# Designing a minibinder for Cellulomonas Hcp

The target is Hcp, the type VI secretion system tube protein from Cellulomonas.

Target sequence: MSTHAYLRIESVEGGSTDRHHEGWIEVRSFTWSETSGAGAGGHAAVSGRVTASPLVVTADVSVASPRLMVACARNERFDVAELEVVQAGENGGRPFLRWRLQDVVVSGYAVTAEDFLPVDTITLRFESLRFDVVPQQPDGTPGSPVTGEVDFTRPSR

Starting binder: SEEEEKKLDDEIIPEFLEVHSLLKNEPEKYDPEQLFRFFEMLKDAVGNPEKFAQFKAEFEAYKAANQ

Predicted starting complex, target first:
């Protein structure tokens, strides 16, 4: 019962041969968090300000790696990046988590060693996030998405 | 210029992939610590033709010494 994650950055060719994610970047792990601003605690949250970390992704070095290194050094902007998570053997290999990031910058790129195996760490900053959770129905087909959105350039009202 | 920057990028990208190939496929010939140093040199060479020239000279000498 394995989980696979894939990252697509517009105009960046990755190495995935997965039939639903051809040319995407295969992801080893990812981390993202958000925190309500000061005064947003508990039942008396009065501030709409949200602070989010960058999305941090690890992946094996691939054909995408030098392109991402250059993009980071140049502060290149991408209109869209997508992260999709699938569970093997569920939803016919279709994603059950989908994240769509807008106005994306590769704000960090590193190659590090894990037991002399090269691993990319890729840091993505973005201005807005839309995410979907796509539950699996009892027959294995995808259910209706549950969607959320956050735009970090404008406070919510 | 943007054309000069693109030319440099087009030279850096295949060099990165070669460093990676040596690290992955020829571990008995090349020291991983030195290959990671070459990755760092390539990162520093983006937008800097002089640093790319330094990388290229050192990398070619390193490969020649470890054939």
């Amino acid at each position: 019962m394995s989980t696979h994650a894939y990252l697509r950055i517009e105009s960046v060719e990755g190495g995935s041969t997965d039939r639903h994610h051809e040319g995407w970047i295969e992801v080893r792990s990812f981390t993202w968090s958000e925190t309500s601003g000061a005064g947003a605690g508990g039942h008396a949250a009065v501030s709409g300000r949200v602070t989010a970390s960058p999305l941090v992704v690890t992946a094996d070095v691939s054909v995408a790696s030098p392109r991402l290194m250059v993009a980071c050094a140049r502060n290149e902007r991408f209109d869209v990046a997508e992260l999709e998570v699938v569970q093997a053997g569920e939803n016919g290999g279709r994603p059950f988590l989908r994240w769509r990031l807008q106005d994306v910058v590769v704000s960090g790129y590193a190659v590090t060693a894990e037991d002399f195996l090269p691993v990319d760490t890729i840091t993505l900053r973005f201005e807005s996030l839309r995410f979907d959770v796509v539950p699996q129905q009892p027959d294995g087909t995808p259910g209706s998405p549950v969607t959320g959105e956050v735009d970090f350039t404008r406070p919510s009202r | 210029s943007e054309e000069e920057e693109k030319k440099l990028d087009d030279e850096i990208i295949p060099e990165f992939l070669e460093v990676h190939s040596l690290l992955k496929n020829e571990p008995e010939k090349y020291d991983p610590e030195q290959l990671f140093r070459f990755f760092e040199m390539l990162k520093d060479a983006v937008g800097n033709p002089e640093k790319f020239a330094q990388f290229k000279a050192e990398f070619e000498a390193y490969k020649a010494a470890n054939q």

All structures here are computed, and every outcome is a prediction drawn from a modeled interface rather than a measurement.

## 1. D9→S + L17→G + K43→F

This mutant comes out far behind the starting design in the prediction. In the starting binder, D9 forms a salt bridge with target R74, L17 rests on target P66, and K43 lies against target M69. Serine gives up the charge and glycine can weaken a helix, so either may contribute. The mutant has no reliable placement, leaving its contacts unknown.

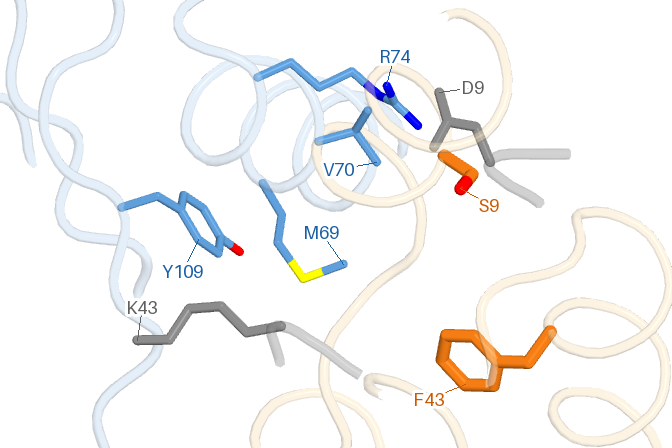
D9→S and K43→F overlaid on the earlier pose near target M69, V70, R74 and Y109, with old side chains gray, new ones orange and target residues blue. Throughout, dashed lines are the polar contacts of just the one model drawn; some don't hold up in repeat predictions, and the text doesn't count them.

## 2. F16→W + L17→M + L42→A

The prediction puts this combination far behind the running best, still the starting design. Binder F16 sits among target V61, S65, P66, M69, Y109 and V111, a largely hydrophobic site that tryptophan may overfill. With no dependable pose, that effect cannot be separated from the changes at binder L17 and L42, the latter only grazing target M69.

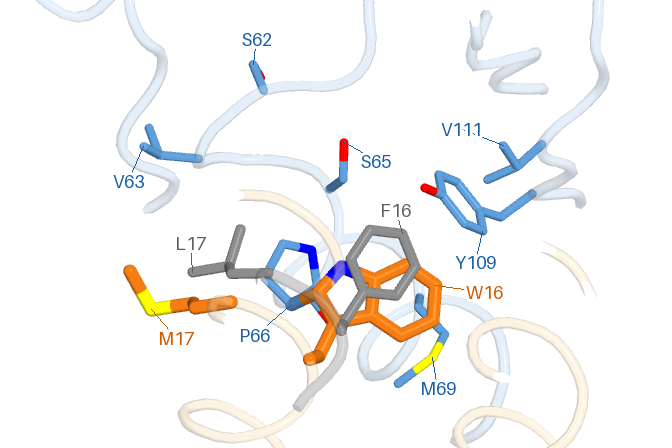
F16→W and L17→M near target S65, P66, M69, Y109 and V111.

## 3. D9→Q + F36→Y + V46→F

These mutations come out far behind in the prediction. Glutamine cannot keep the salt bridge to target R74. Binder F36 covers target V111, T112, A113 and P118, while binder V46 fits against target V70, A73 and R74. An added hydroxyl or a bulky ring could disturb those fits, although the model settles on no clear arrangement.

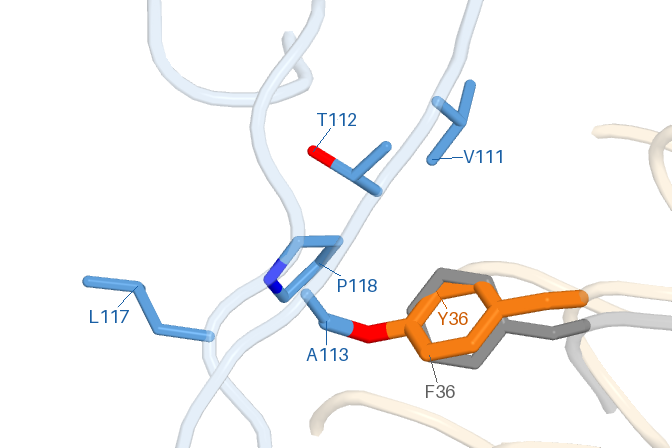
F36→Y beside target V111, T112, A113 and P118.

## 4. D9→M + H20→M + L23→W

Here the mutant falls behind in the prediction. It removes the acid facing target R74, and replaces binder H20 and L23, which touch target V61 and P118 respectively. Added hydrophobic surface is evidently not enough in this combination, and the uncertain pose gives no further explanation.

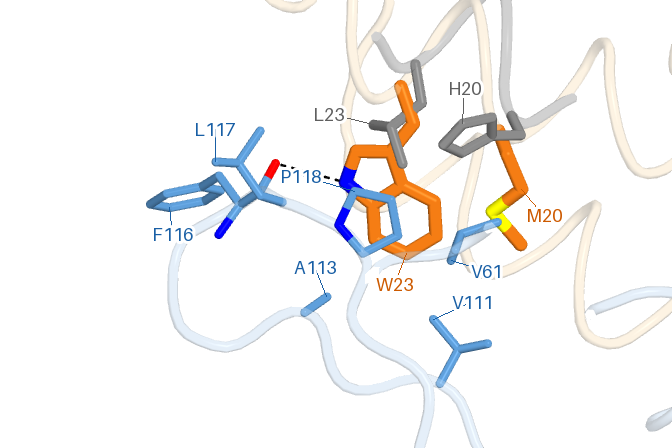
L23→W and H20→M near target V61, F116 and P118.

## 5. L17→V + F36→D + G47→N

In the prediction, this set lands far behind. Aspartate brings a charge to the mostly nonpolar patch around target V111 and A113, a plausible penalty. Valine also shortens the side chain facing target P66, and asparagine replaces a flexible binder loop glycine at the fringe of target R74. No trustworthy pose distinguishes these possibilities.

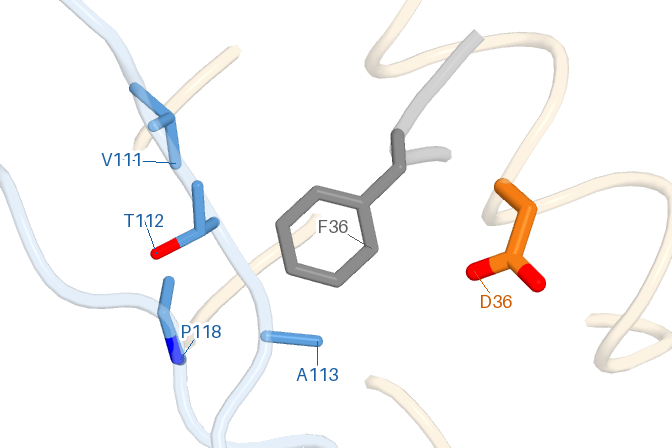
F36→D overlaid on the earlier pose beside target V111, T112, A113 and P118.

## 6. F16→V + H20→M + E40→D

The mutant trails far behind in the prediction. Valine is probably too short to span the site that binder F16 fills between target P66 and V111. The other mutations alter the contact with target V61 and a marginal one with target V111, and the model cannot place the binder with confidence.

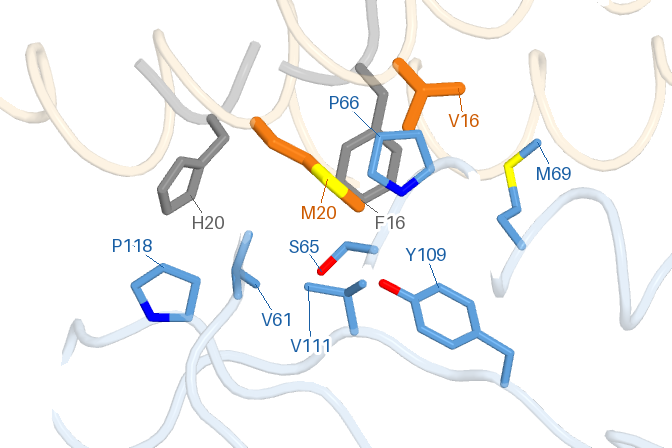
F16→V and H20→M near target V61, P66, M69 and V111.

## 7. D9→W + L23→Y + V46→T

Together these come out far behind in the prediction. The salt bridge to target R74 is again given up, and a phenol replaces the leucine beside target P118. Threonine keeps valine's shape but offers a hydroxyl to nonpolar target V70 and A73. Any of these might matter, since the binding geometry remains unresolved.

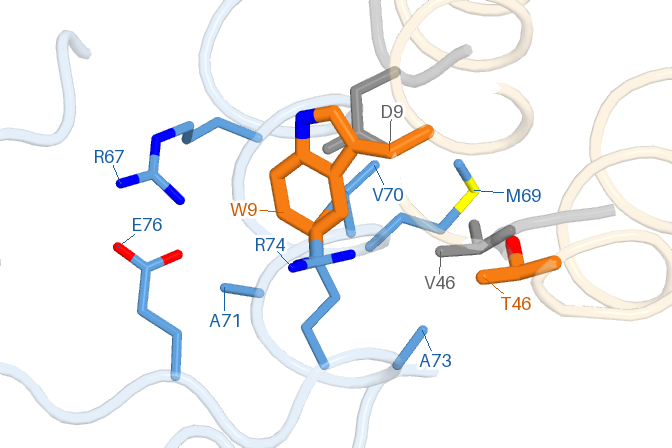
V46→T and D9→W near target V70, A73 and R74.

## 8. F36→L + E40→Y + K43→R

The prediction leaves this mutant far behind as well. Leucine keeps binder position 36 hydrophobic and arginine keeps position 43 positive, while tyrosine adds bulk where binder E40 just brushes target V111. No convincing pose emerges, and the old contacts do not explain the size of the loss.

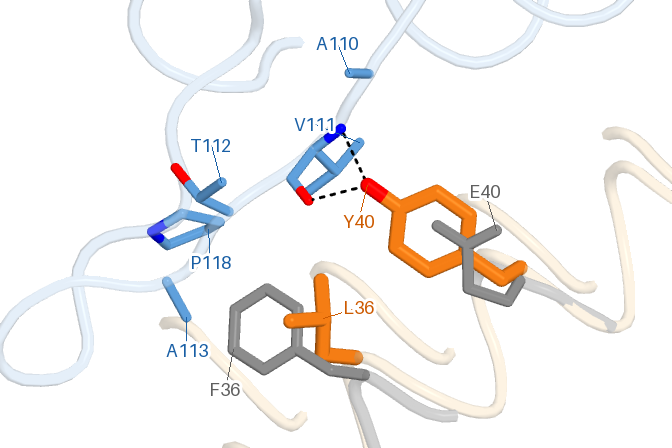
F36→L and E40→Y beside target A110, V111, T112, A113 and P118.

## 9. E5→I + L23→R + F39→T

This mutant comes out behind in the prediction. Binder I5 still touches target R74 but lacks the glutamate's salt bridge, and binder T39 hardly reaches target V111, which the phenylalanine covered. Binder R23 contacts target F116 as well as P118. Elsewhere, binder F16 loses target V111, binder F36 loses target P118, and binder V46 loses target R74, suggesting a generally looser fit.

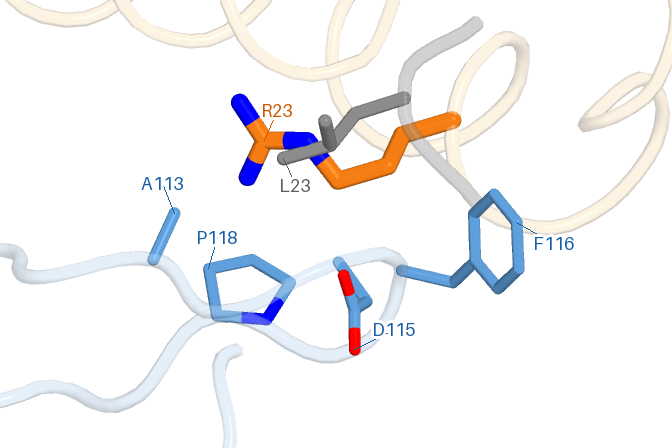
L23→R near target A113, D115, F116 and P118.

## 10. P14→A + H20→W + L23→M

This combination comes out far ahead in the prediction and becomes the running best. Where histidine met only target V61, binder W20 spreads across target V61, S62 and V63, its broad indole seemingly well suited to this loop. Binder M23 retains the contact with target P118. Binder A14 makes no lasting target contact, but replacing proline may steady the first helix. The gain belongs to the set, and all three mutations carry forward.

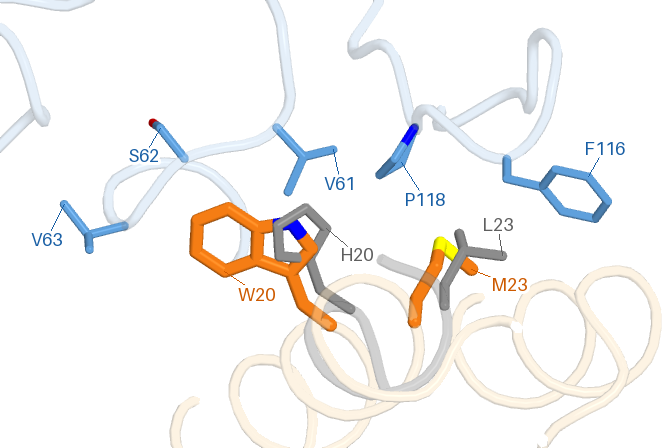
H20→W and L23→M near target V61, S62, V63, F116 and P118.

## 11. W20→Y + M23→Y + V46→D

Against the new running best, the mutant falls far behind in the prediction. Tyrosine offers less ring surface than binder W20 for the target V61–V63 loop, and is stiffer than binder M23 beside target P118. Aspartate places a charge where binder V46 met target V70 and A73. These remain possible causes, as the pose is unreliable.

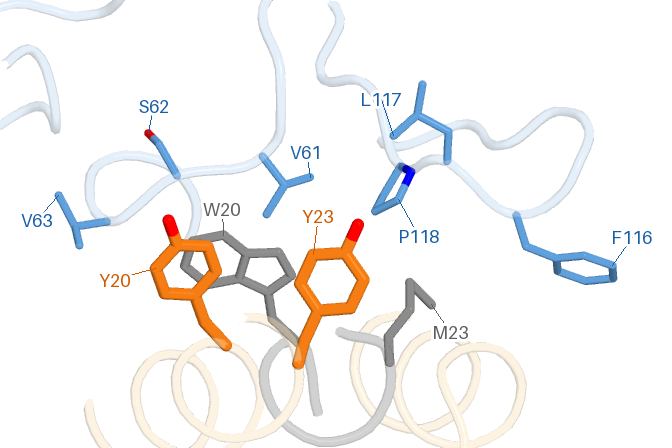
W20→Y and M23→Y near target V61, S62, V63 and P118.

## 12. E5→V + F39→L + L42→Q

The prediction places these mutations behind the running best. Binder V5 only skims target R74, with the salt bridge gone, and binder L39 contacts target P118 instead of V111. Binder Q42, like the leucine before it, scarcely meets target M69. The lost ion pair and the shifted hydrophobic contact are the likelier costs.

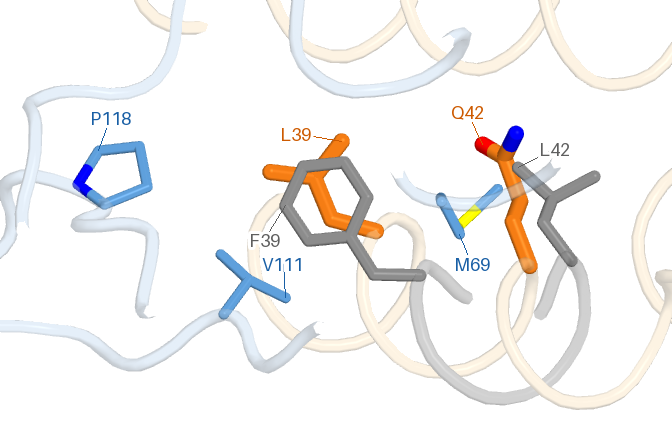
F39→L and L42→Q near target M69, V111 and P118.

## 13. E5→Y + F16→G + L17→I

This mutant comes out far behind in the prediction. Glycine vacates the site of binder F16, leaving only a faint touch on target P66. Binder I17 contacts target V63 instead of P66. Binder Y5 lies against target R74 without a salt bridge, and binder D9 loses its close packing there. New contacts from binder I13, E33 and F39 to target R67, F116 and S65, respectively, apparently cannot compensate.

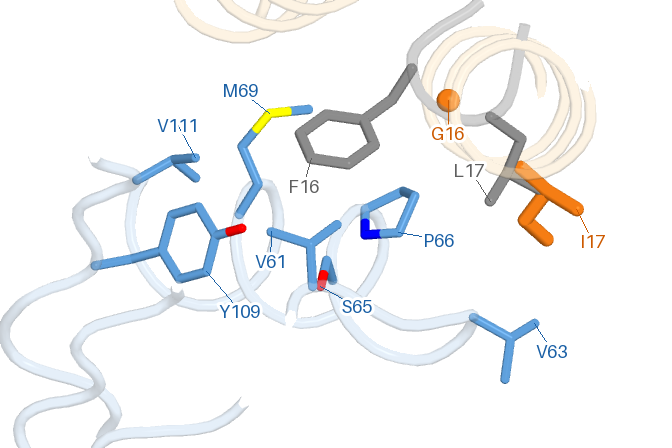
F16→G and L17→I near target V63, S65, P66, M69 and V111.

## 14. F16→M + F36→N + F39→L

Far behind is where this set ends up in the prediction. All three binder phenylalanines contact target V111 in the running best, and replacing them together removes much of the nonpolar cover over that strand. This may be why the model finds no well-defined pose, though no single mutation can be blamed.

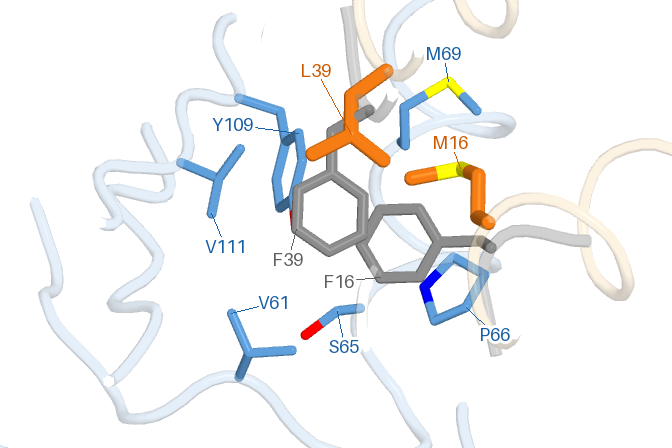
F16→M and F39→L near target M69, Y109 and V111.

## 15. M23→A + P32→R + Q34→E

The mutant finishes behind in the prediction. Binder A23 loses target P118 and only brushes F116. Binder R32 trades proline's contact with target F116 for a hydrogen bond to the backbone of target D115, while position 34 stays off the interface. Binder K24 gains target L117, but binder F36 loses target P118. Thinner nonpolar coverage of this region seems to outweigh the gains.

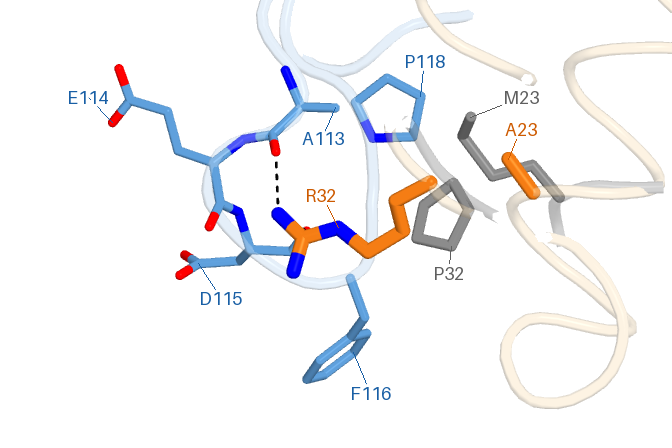
P32→R and M23→A near target D115, F116 and P118.

## 16. E33→D + F36→V + A65→K

These mutations come out ahead in the prediction, and all are kept. Binder V36 holds target T112 and A113 but gives up V111 and P118, while binder positions 33 and 65 have no persistent target contact before or after. Elsewhere, binder M23 and P27 gain target F116, and binder K43 forms a hydrogen bond to the backbone of target Y109. The smaller valine may let the binder settle differently, though its contribution is not isolated.

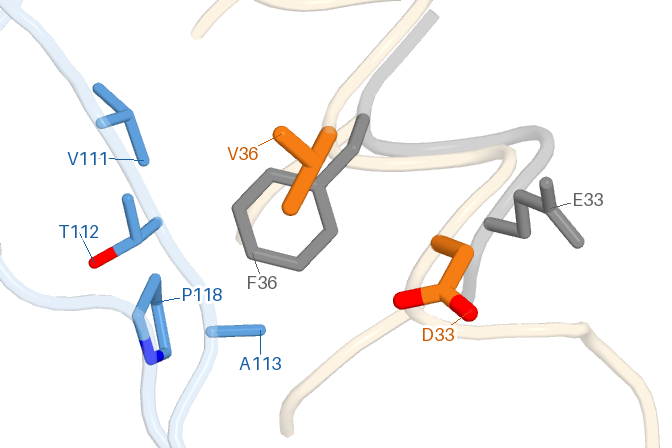
F36→V and E33→D, with target V111, T112, A113 and P118.

## The resulting design

The best design overall carries P14→A + H20→W + L23→M + E33→D + F36→V + A65→K. It comes out far ahead of the start in the prediction, with a confidently modeled interface.

Final binder: SEEEEKKLDDEIIAEFLEVWSLMKNEPEKYDPDQLVRFFEMLKDAVGNPEKFAQFKAEFEAYKAKNQ

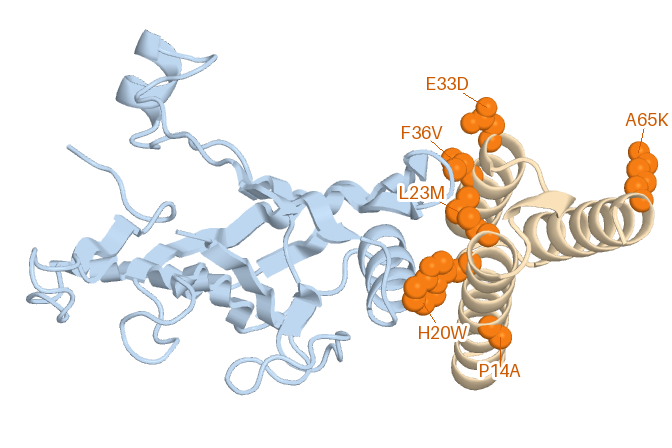
The final complex, with the target pale blue, the binder pale orange and side chains that differ from the start as orange spheres.

## What this target wants from a binder

The predictions favor a broad hydrophobic face with acidic residues at one end. Binder F16 fills the central site around target P66, M69, Y109 and V111, flanked by binder I13 and L17 on target P66 and binder F39 on target V111. A large aromatic at binder position 20, here tryptophan, covers target V61–V63. Binder M23, P27 and P32 supply nonpolar cover for target F116, with the methionine also reaching P118. Position 36 needs no ring, as valine serves against target T112 and A113.

Binder E5 and D9 pair with target R74, and the compact binder V46 fits against target V70 and A73. Binder K43 lies along target M69 and donates a hydrogen bond to the backbone of target Y109.

The predictions disfavor combinations that remove either acid facing target R74, replace binder F16 or F39, put aspartate or asparagine at position 36, or make position 46 polar or bulky. Because every mutant changes several residues at once, these preferences are inferences from combinations rather than rules for single positions.